Designing a nanobody against a DUF1850 domain-containing protein from Nocardiopsis

Target sequence: MATVPALRVIDDGTVIGHLPLAEGETLTVAYVHSIDGLPIEEDLTVRDGRLVAESTRSVQYGAGMGQIPGEGEARADGEWWVVDAMDRDVGAEMVLRPGSAAVDHRLRTSDAEVRLSPCLTAHRVVVAPVRVSTLQSLLGRAPRPEC

Starting nanobody, numbered sequentially along the chain: QVQLVESGGGLVQAGGSLRLSCAVSGRTFNLHITGWFRQAPGKEREFVATINWFNGRTLYADSVKGRFTISRDTAKNMVFLQMNSLKIEDTALYYCAVTQAFSLPDIELPDDYDYWGQGTQVTVSS

The predicted pose of the binder on its target:
């Protein structure tokens, strides 16, 4: 049976859906940081069934935010401060604890964006690379958190 | 399965400095964020500083900006808090905490951290 890659999204142990993501395509985790109110985006790919963090970017800000040298290649890109080439193994699953509605924690792929924060604030959300059958992919549902 | 041990607390005069250490041991793979918190007598535990292992980003509570610096030694699984220009109001029990969460957008909320140390006392005298 043919299978295709996807991201399984699990809310406190319950699978709530799958996001299609081919190997090499980017998953972006996006949110607004609660303390400084600035947007953050973090890009991951899937390699060999594991999530790999590739880059992060944040809007440049005033005092109080800093970066630790050696975690990749840092640069300014317009209003963004970007760290690329991180190549950091996150593992077979990624744990998120979505913030409040003001934080607006989201999962984004080229085809979809899932808002976590309205309904899943403070939940333990797990994102795991999996392979699903082609039929499951055609009939399956993207995560739609509702409350 | 994860243990955190703080050290470096003590008695110091106002204006002085202390450096706190947090040694993290056990199953440390996938620990992405380390935070420092403090609790003064009669007050709620409050956020002090955090460091994100994934992207290197540091953040500070407004009350400590410019005076405290968080840093890490990844080879030794240690996190440090350098506290300069200490004030009497910095007196508190200081805790380190870690989470397995990839991102922690409400970094000031203690309930979002999975593992905690026992705390180290910092006392600032006049």
């Amino acid at each position: 049976m043919a299978t295709v890659p996807a991201l399984r999204v699990i809310d406190d142990g319950t699978v709530i859906g799958h996001l299609p993501l081919a190997e090499g395509e980017t998953l972006t985790v996006a949110y607004v940081h609660s303390i400084d109110g600035l947007p953050i985006e973090e890009d991951l790919t899937v390699r060999d069934g594991r999530l790999v963090a590739e880059s992060t970017r944040s809007v440049q800000y005033g005092a109080g935010m800093g970066q630790i040298p050696g975690e990749g290649e840092a640069r300014a890109d317009g209003e963004w401060w970007v760290v690329d080439a991180m190549d950091r193994d996150v593992g077979a699953e990624m744990v998120l604890r979505p913030g409040s509605a003001a934080v607006d924690h989201r999962l984004r792929t080229s085809d979809a964006e899932v808002r976590l924060s309205p309904c899943l604030t403070a939940h333990r959300v797990v994102v795991a690379p999996v392979r699903v059958s082609t039929l499951q992919s055609l009939l399956g549902r993207a995560p739609r958190p509702e409350c | 399965q994860v243990q955190l041990v703080e050290s470096g607390g003590g008695l110091v005069q106002a204006g002085g400095s202390l450096r706190l250490s947090c040694a993290v041991s056990g199953r440390t793979f996938n620990l992405h964020i380390t935070g420092w918190f403090r609790q003064a007598p009669g007050k709620e535990r409050e956020f002090v500083a955090t460091i994100n292992w994934f992207n290197g980003r540091t953040l500070y509570a407004d009350s400590v900006k410019g005076r405290f610096t968080i840093s890490r030694d990844t080879a030794k699984n240690m996190v440090f808090l350098q506290m300069n220009s200490l004030k009497i109001e910095d007196t508190a029990l200081y805790y380190c905490a870690v989470t397995q969460a990839f991102s922690l957008p409400d970094i000031e909320l203690p309930d979002d951290y999975d593992y905690w140390g026992q705390g180290t006392q910092v006392t600032v005298s006049s």

All structures and binding effects here are model predictions, and experiments might show something different.

1. Are N30F and G56F together predicted to gain affinity? No, computed affinity is about unchanged. In the binder's CDR1, N30 only grazes target V90 and G91, and F30 finds no steady partner. In CDR2, F56 packs against target I68 and E71 where glycine made little contact, but the pair brings no net benefit. The starting sequence remains the working design.

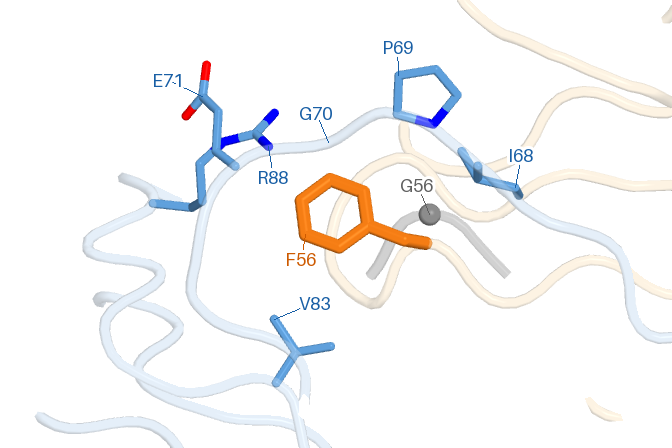
G56F near target I68, P69, G70 and E71, with the old side chain gray, the new one orange and target residues blue. Each close-up shows one of several predicted models, with close polar atoms joined by dashes; the text counts only contacts that most of the models share.

2. Do R57E and P105R compromise recognition of the target? Yes, predicted recognition suffers, and no reliable pose emerges. The binder's R57, in CDR2, lay against target I40 and M65. Its P105, in CDR3, nestled against target Y31, V103 and H105, with backbone hydrogen bonds to S34. Reversing a charge or replacing that compact ring could each be responsible. Neither mutation is kept.

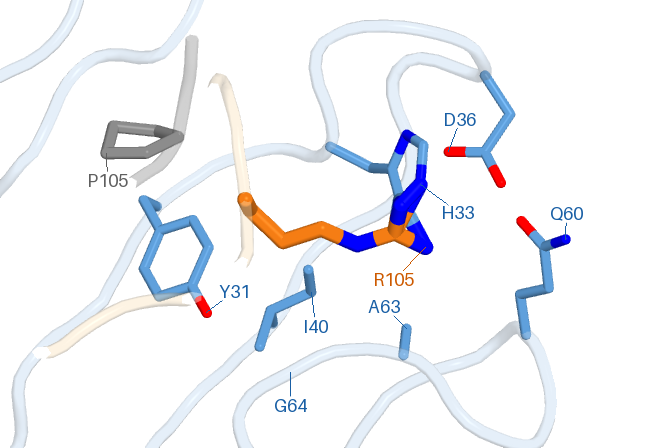
P105R amid target Y31, H33, D36 and I40.

3. What does W53R do to the binder's predicted affinity? It raises it. This CDR2 position keeps its backbone hydrogen bond to target R88, but now puts a positive charge near that arginine, so the local contacts don't explain the gain. Elsewhere, binder F29 picks up target V90, binder Q100 hydrogen-bonds to target R124, and binder D112 forms a backbone hydrogen bond with target R97. W53R enters the working design.

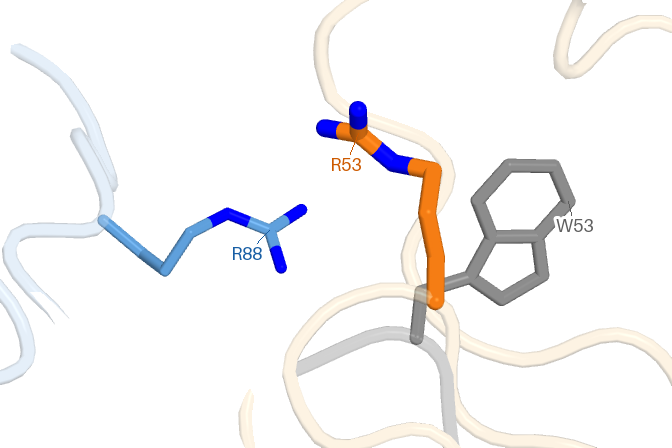
W53R beside target R88.

4. Do R53D and S103F affect how the binder binds? They seem to: predicted binding weakens sharply, with no dependable pose. Aspartate ought to suit target R88, which makes the CDR3 change the likelier suspect, though neither is tested alone. The binder's small S103 sat against target Y31 and hydrogen-bonded to H105, where a phenyl ring may not fit. Both are discarded.

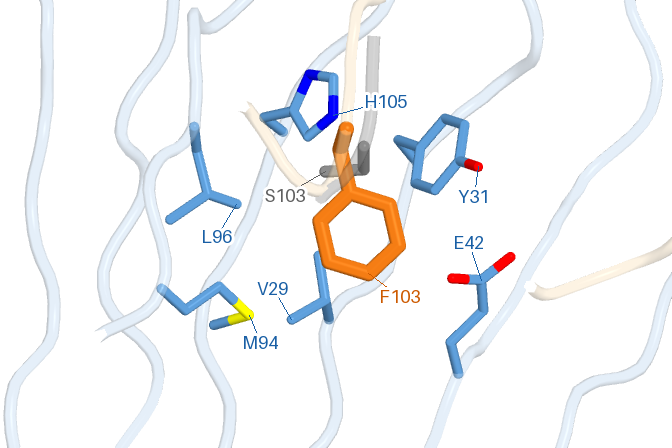
S103F among target V29, Y31, L96 and H105.

5. Good or bad for binding: N52R with N55D? Very good, according to the prediction. In the binder's CDR2, N52 had no steady contact, whereas R52 reaches target E42 and forms a salt bridge. Binder position 55 gives up its packing on target T56 and brings a negative charge near E42. The new bridge plausibly outweighs that repulsion, although the mutations cannot be judged separately. Both join the working design.

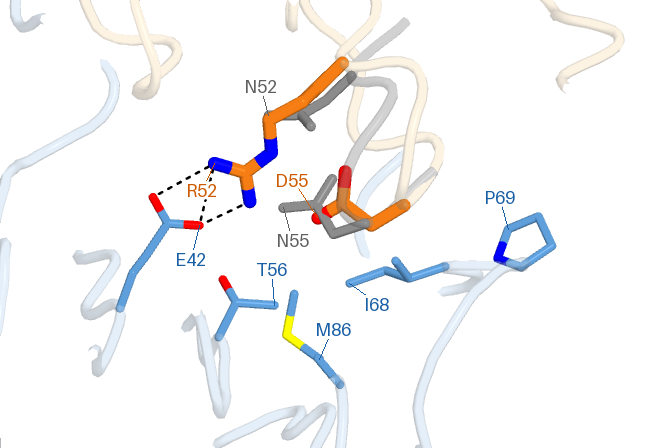
N52R and N55D near target E42, T56 and M86.

6. Are Q100E and S103A predicted to gain affinity? Yes, modelled affinity improves. In the binder's CDR3, E100 still rests on target V95 and turns a hydrogen bond with target R124 into a salt bridge. Binder A103 stays against target Y31 but loses the hydrogen bond to H105. Charge pairing may drive the gain, with the serine hydroxyl apparently dispensable. Both are carried forward.

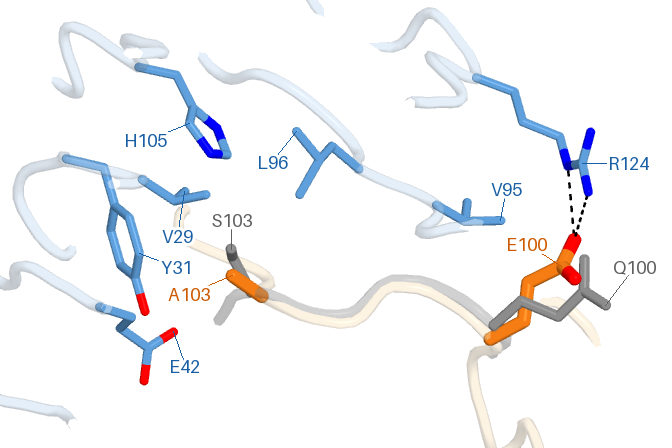
Q100E and S103A with target Y31, V95, H105 and R124.

7. Does F54L compromise recognition of the target? No, predicted recognition improves. In CDR2, the binder's F54 packed on target M86 and R88 and made a backbone hydrogen bond with E71. Leucine lies against target R88 and V90 instead, while binder D55 takes over the M86 and E71 contacts and loses its bond to target Q67. The smaller hydrophobic side chain may let the loop settle better. F54L joins the working design.

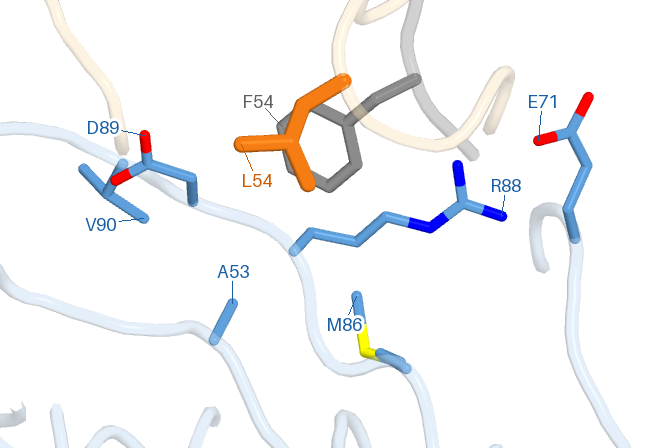
F54L with target E71, M86, R88 and V90.

8. What does D111E do to predicted affinity? It lowers it greatly. Neither residue at this binder CDR3 position touches the target steadily, so direct contacts offer no explanation. The losses appear in CDR2, where binder D55 leaves target M86 and binder R57 leaves target Y31 and P69. The longer side chain perhaps disturbs the binder's own loop arrangement. D111 stays.

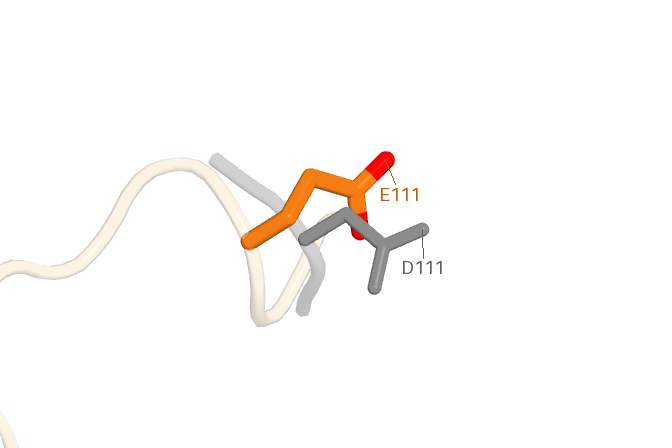
D111E, with no target residue near enough to be drawn.

9. Do T58S and E100Q affect how the binder binds? They appear to: modelled binding becomes much weaker. The binder's T58, in CDR2, made a backbone hydrogen bond with target I68 that serine does not hold, perhaps because threonine's branching steadies the backbone. Binder Q100 lacks the salt bridge to target R124 and only brushes that residue and V95. Either loss could matter, and the working design is unchanged.

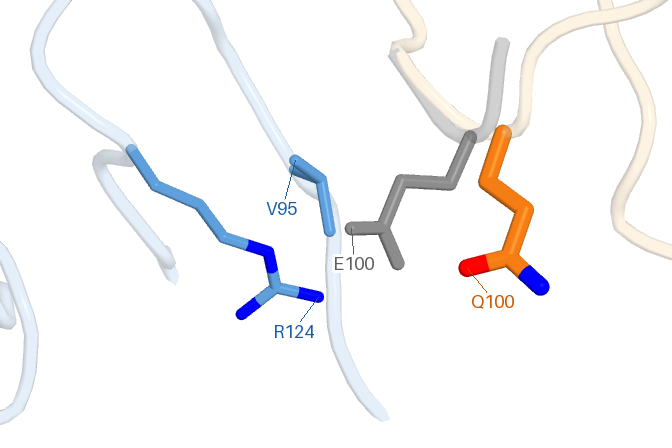
E100Q beside target V95 and R124.

10. Good or bad for binding: G56N with E100I? Very bad, as predicted by the model. Binder N56 adds packing on target G70 and a hydrogen bond to the backbone of P69, but its neighbor D55 loses target E71 and M86. Binder I100 keeps the packing on target V95 yet cannot pair with R124. Losing that salt bridge is one plausible cause, and a shifted CDR2 is another. Neither mutation is retained.

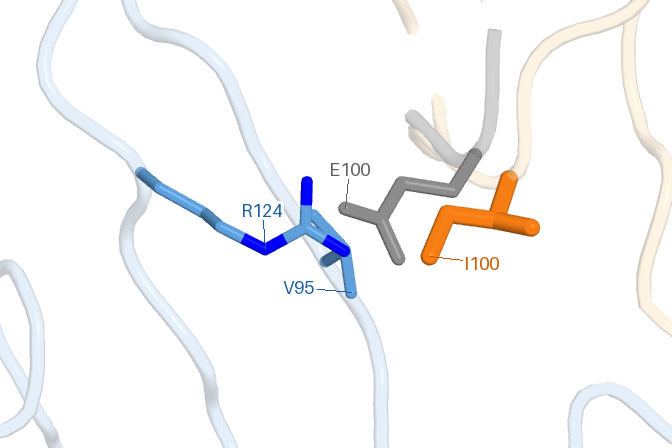
E100I next to target V95 and R124.

11. Are L54R and D55Y expected to gain affinity? No, predicted affinity falls steeply, and the binder cannot be placed with confidence. Its L54 packed on target R88 and V90, where arginine would swap hydrophobic contact for a like charge. A tyrosine might also crowd the spot where binder D55 met target E71 and M86. The working design keeps L54 and D55.

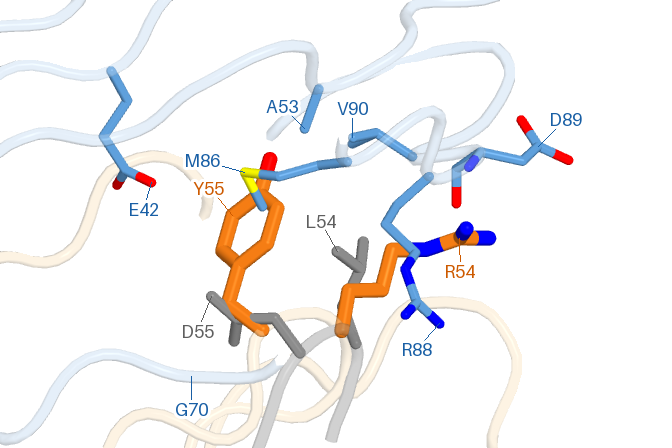
L54R and D55Y, laid onto the earlier design's pose, near target E42, M86, R88 and V90.

12. Do F29S and D111E compromise recognition of the target? Yes, severely in the prediction. The binder's F29, in CDR1, covered target V90 and G91, while the small, polar serine makes no lasting contact. Binder E111 again has no steady partner, and binder T58 and Y60 lose target I68. Since D111E alone is already very damaging, the cost of F29S remains uncertain. Both are dropped.

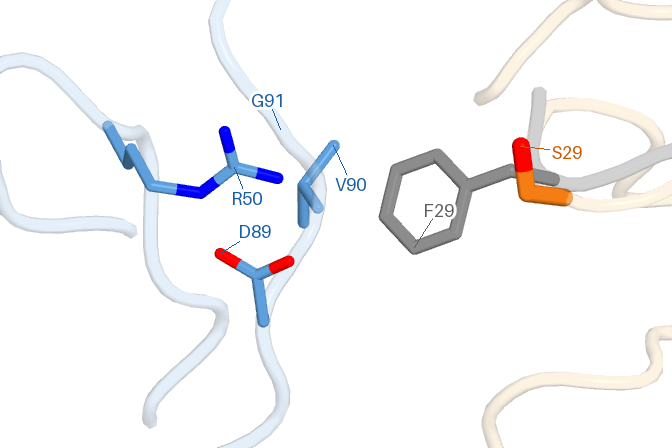
F29S near target D89, V90 and G91.

13. What do L54Q and E100G do to predicted affinity? They lower it drastically, leaving no trustworthy pose. Glutamine puts a polar group where binder L54 rested on target R88 and V90. Glycine removes the side chain with which binder E100 met target V95 and R124, and may loosen CDR3. Either could account for the result, and neither is adopted.

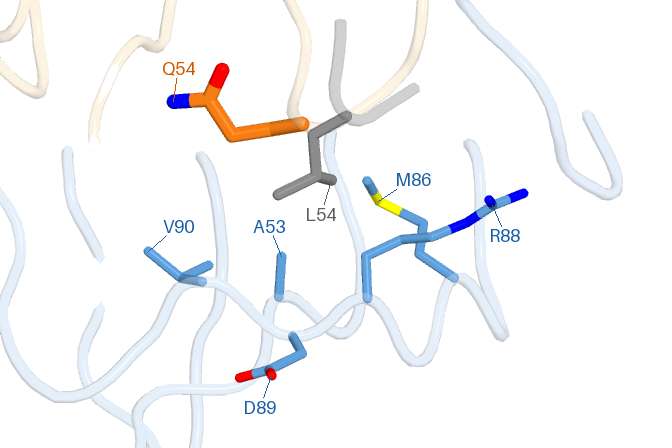
L54Q, laid onto the earlier design's pose, beside target M86, R88 and V90.

14. Do F29S and E108R affect how the binder binds? It seems so: computed binding is far weaker. Binder S29 merely skims target D89 instead of packing on V90 and G91. In CDR3, binder R108 still touches target I35 but loses glutamate's hydrogen bond to S34. Binder F47 also leaves target I35, and binder R57 loses its salt bridge with target E42. The damage could begin at either mutation, and the working design stands.

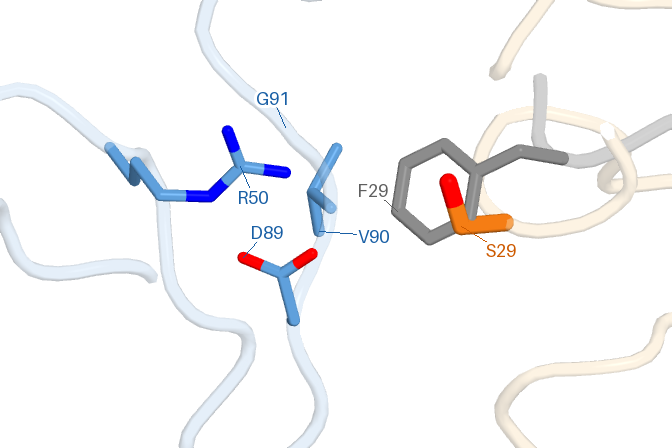
F29S alongside target R50, D89, V90 and G91.

15. Good or bad for binding: D106S with D112E? Bad, in the model. In the binder's CDR3, S106 preserves the hydrogen bond to target S34, and E112, like the aspartate before it, is scarcely in contact with target R97. These contacts don't explain the decline, and neither mutation is kept.

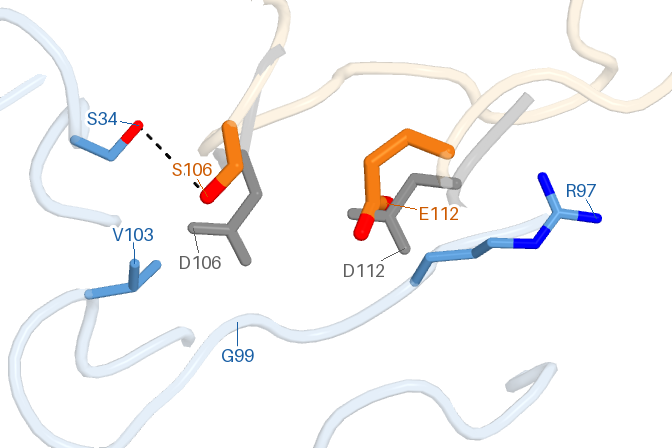
D106S and D112E near target S34, R97, G99 and V103.

The best design overall comes from trial 7. It carries N52R, W53R, F54L, N55D, Q100E and S103A, has a confidently modelled interface, and is predicted to bind far better than the start.

Final sequence: QVQLVESGGGLVQAGGSLRLSCAVSGRTFNLHITGWFRQAPGKEREFVATIRRLDGRTLYADSVKGRFTISRDTAKNMVFLQMNSLKIEDTALYYCAVTEAFALPDIELPDDYDYWGQGTQVTVSS

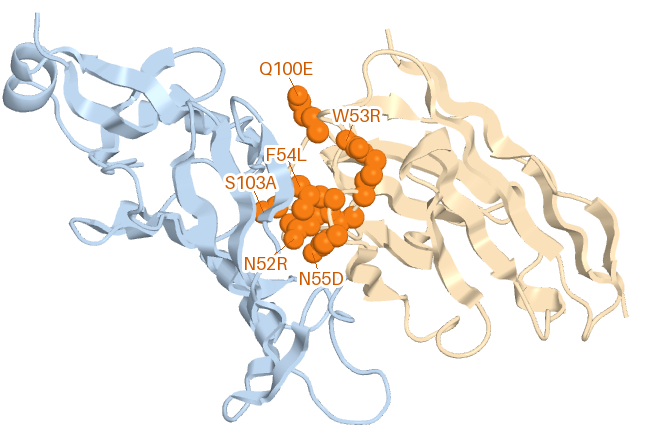
The final complex, with the target pale blue, the binder pale orange and side chains that differ from the start as orange spheres.

The predictions favor a binder that combines hydrophobic packing with well-placed charges. In CDR3, aromatic F102 lies against target L44, V90 and M94 and hydrogen-bonds to the backbone of V95, though it is never varied here. A small residue at binder position 103 and proline at 105 fit against target Y31, while binder D106, I107 and E108 hold the target's S34 and I35. Hydrophobic binder residues F29 and L54 cover target V90, and binder T58 pairs with the backbone of target I68.

Among charges, the models favor binder R52 and R57 facing target E42, binder R72 facing target E71, binder E100 facing target R124, and binder D114 facing target R97. Arginine at binder position 53 is preferred to tryptophan despite the nearby target R88.

The predictions argue against polar residues at binder positions 29 and 54, bulk at 103 or 105, charge reversal at 57 or 108, and removing the acid at 100, though each warning comes from paired mutations. The clearest thing to avoid is D111E, which is predicted to weaken binding greatly on its own, without any steady contact with the target.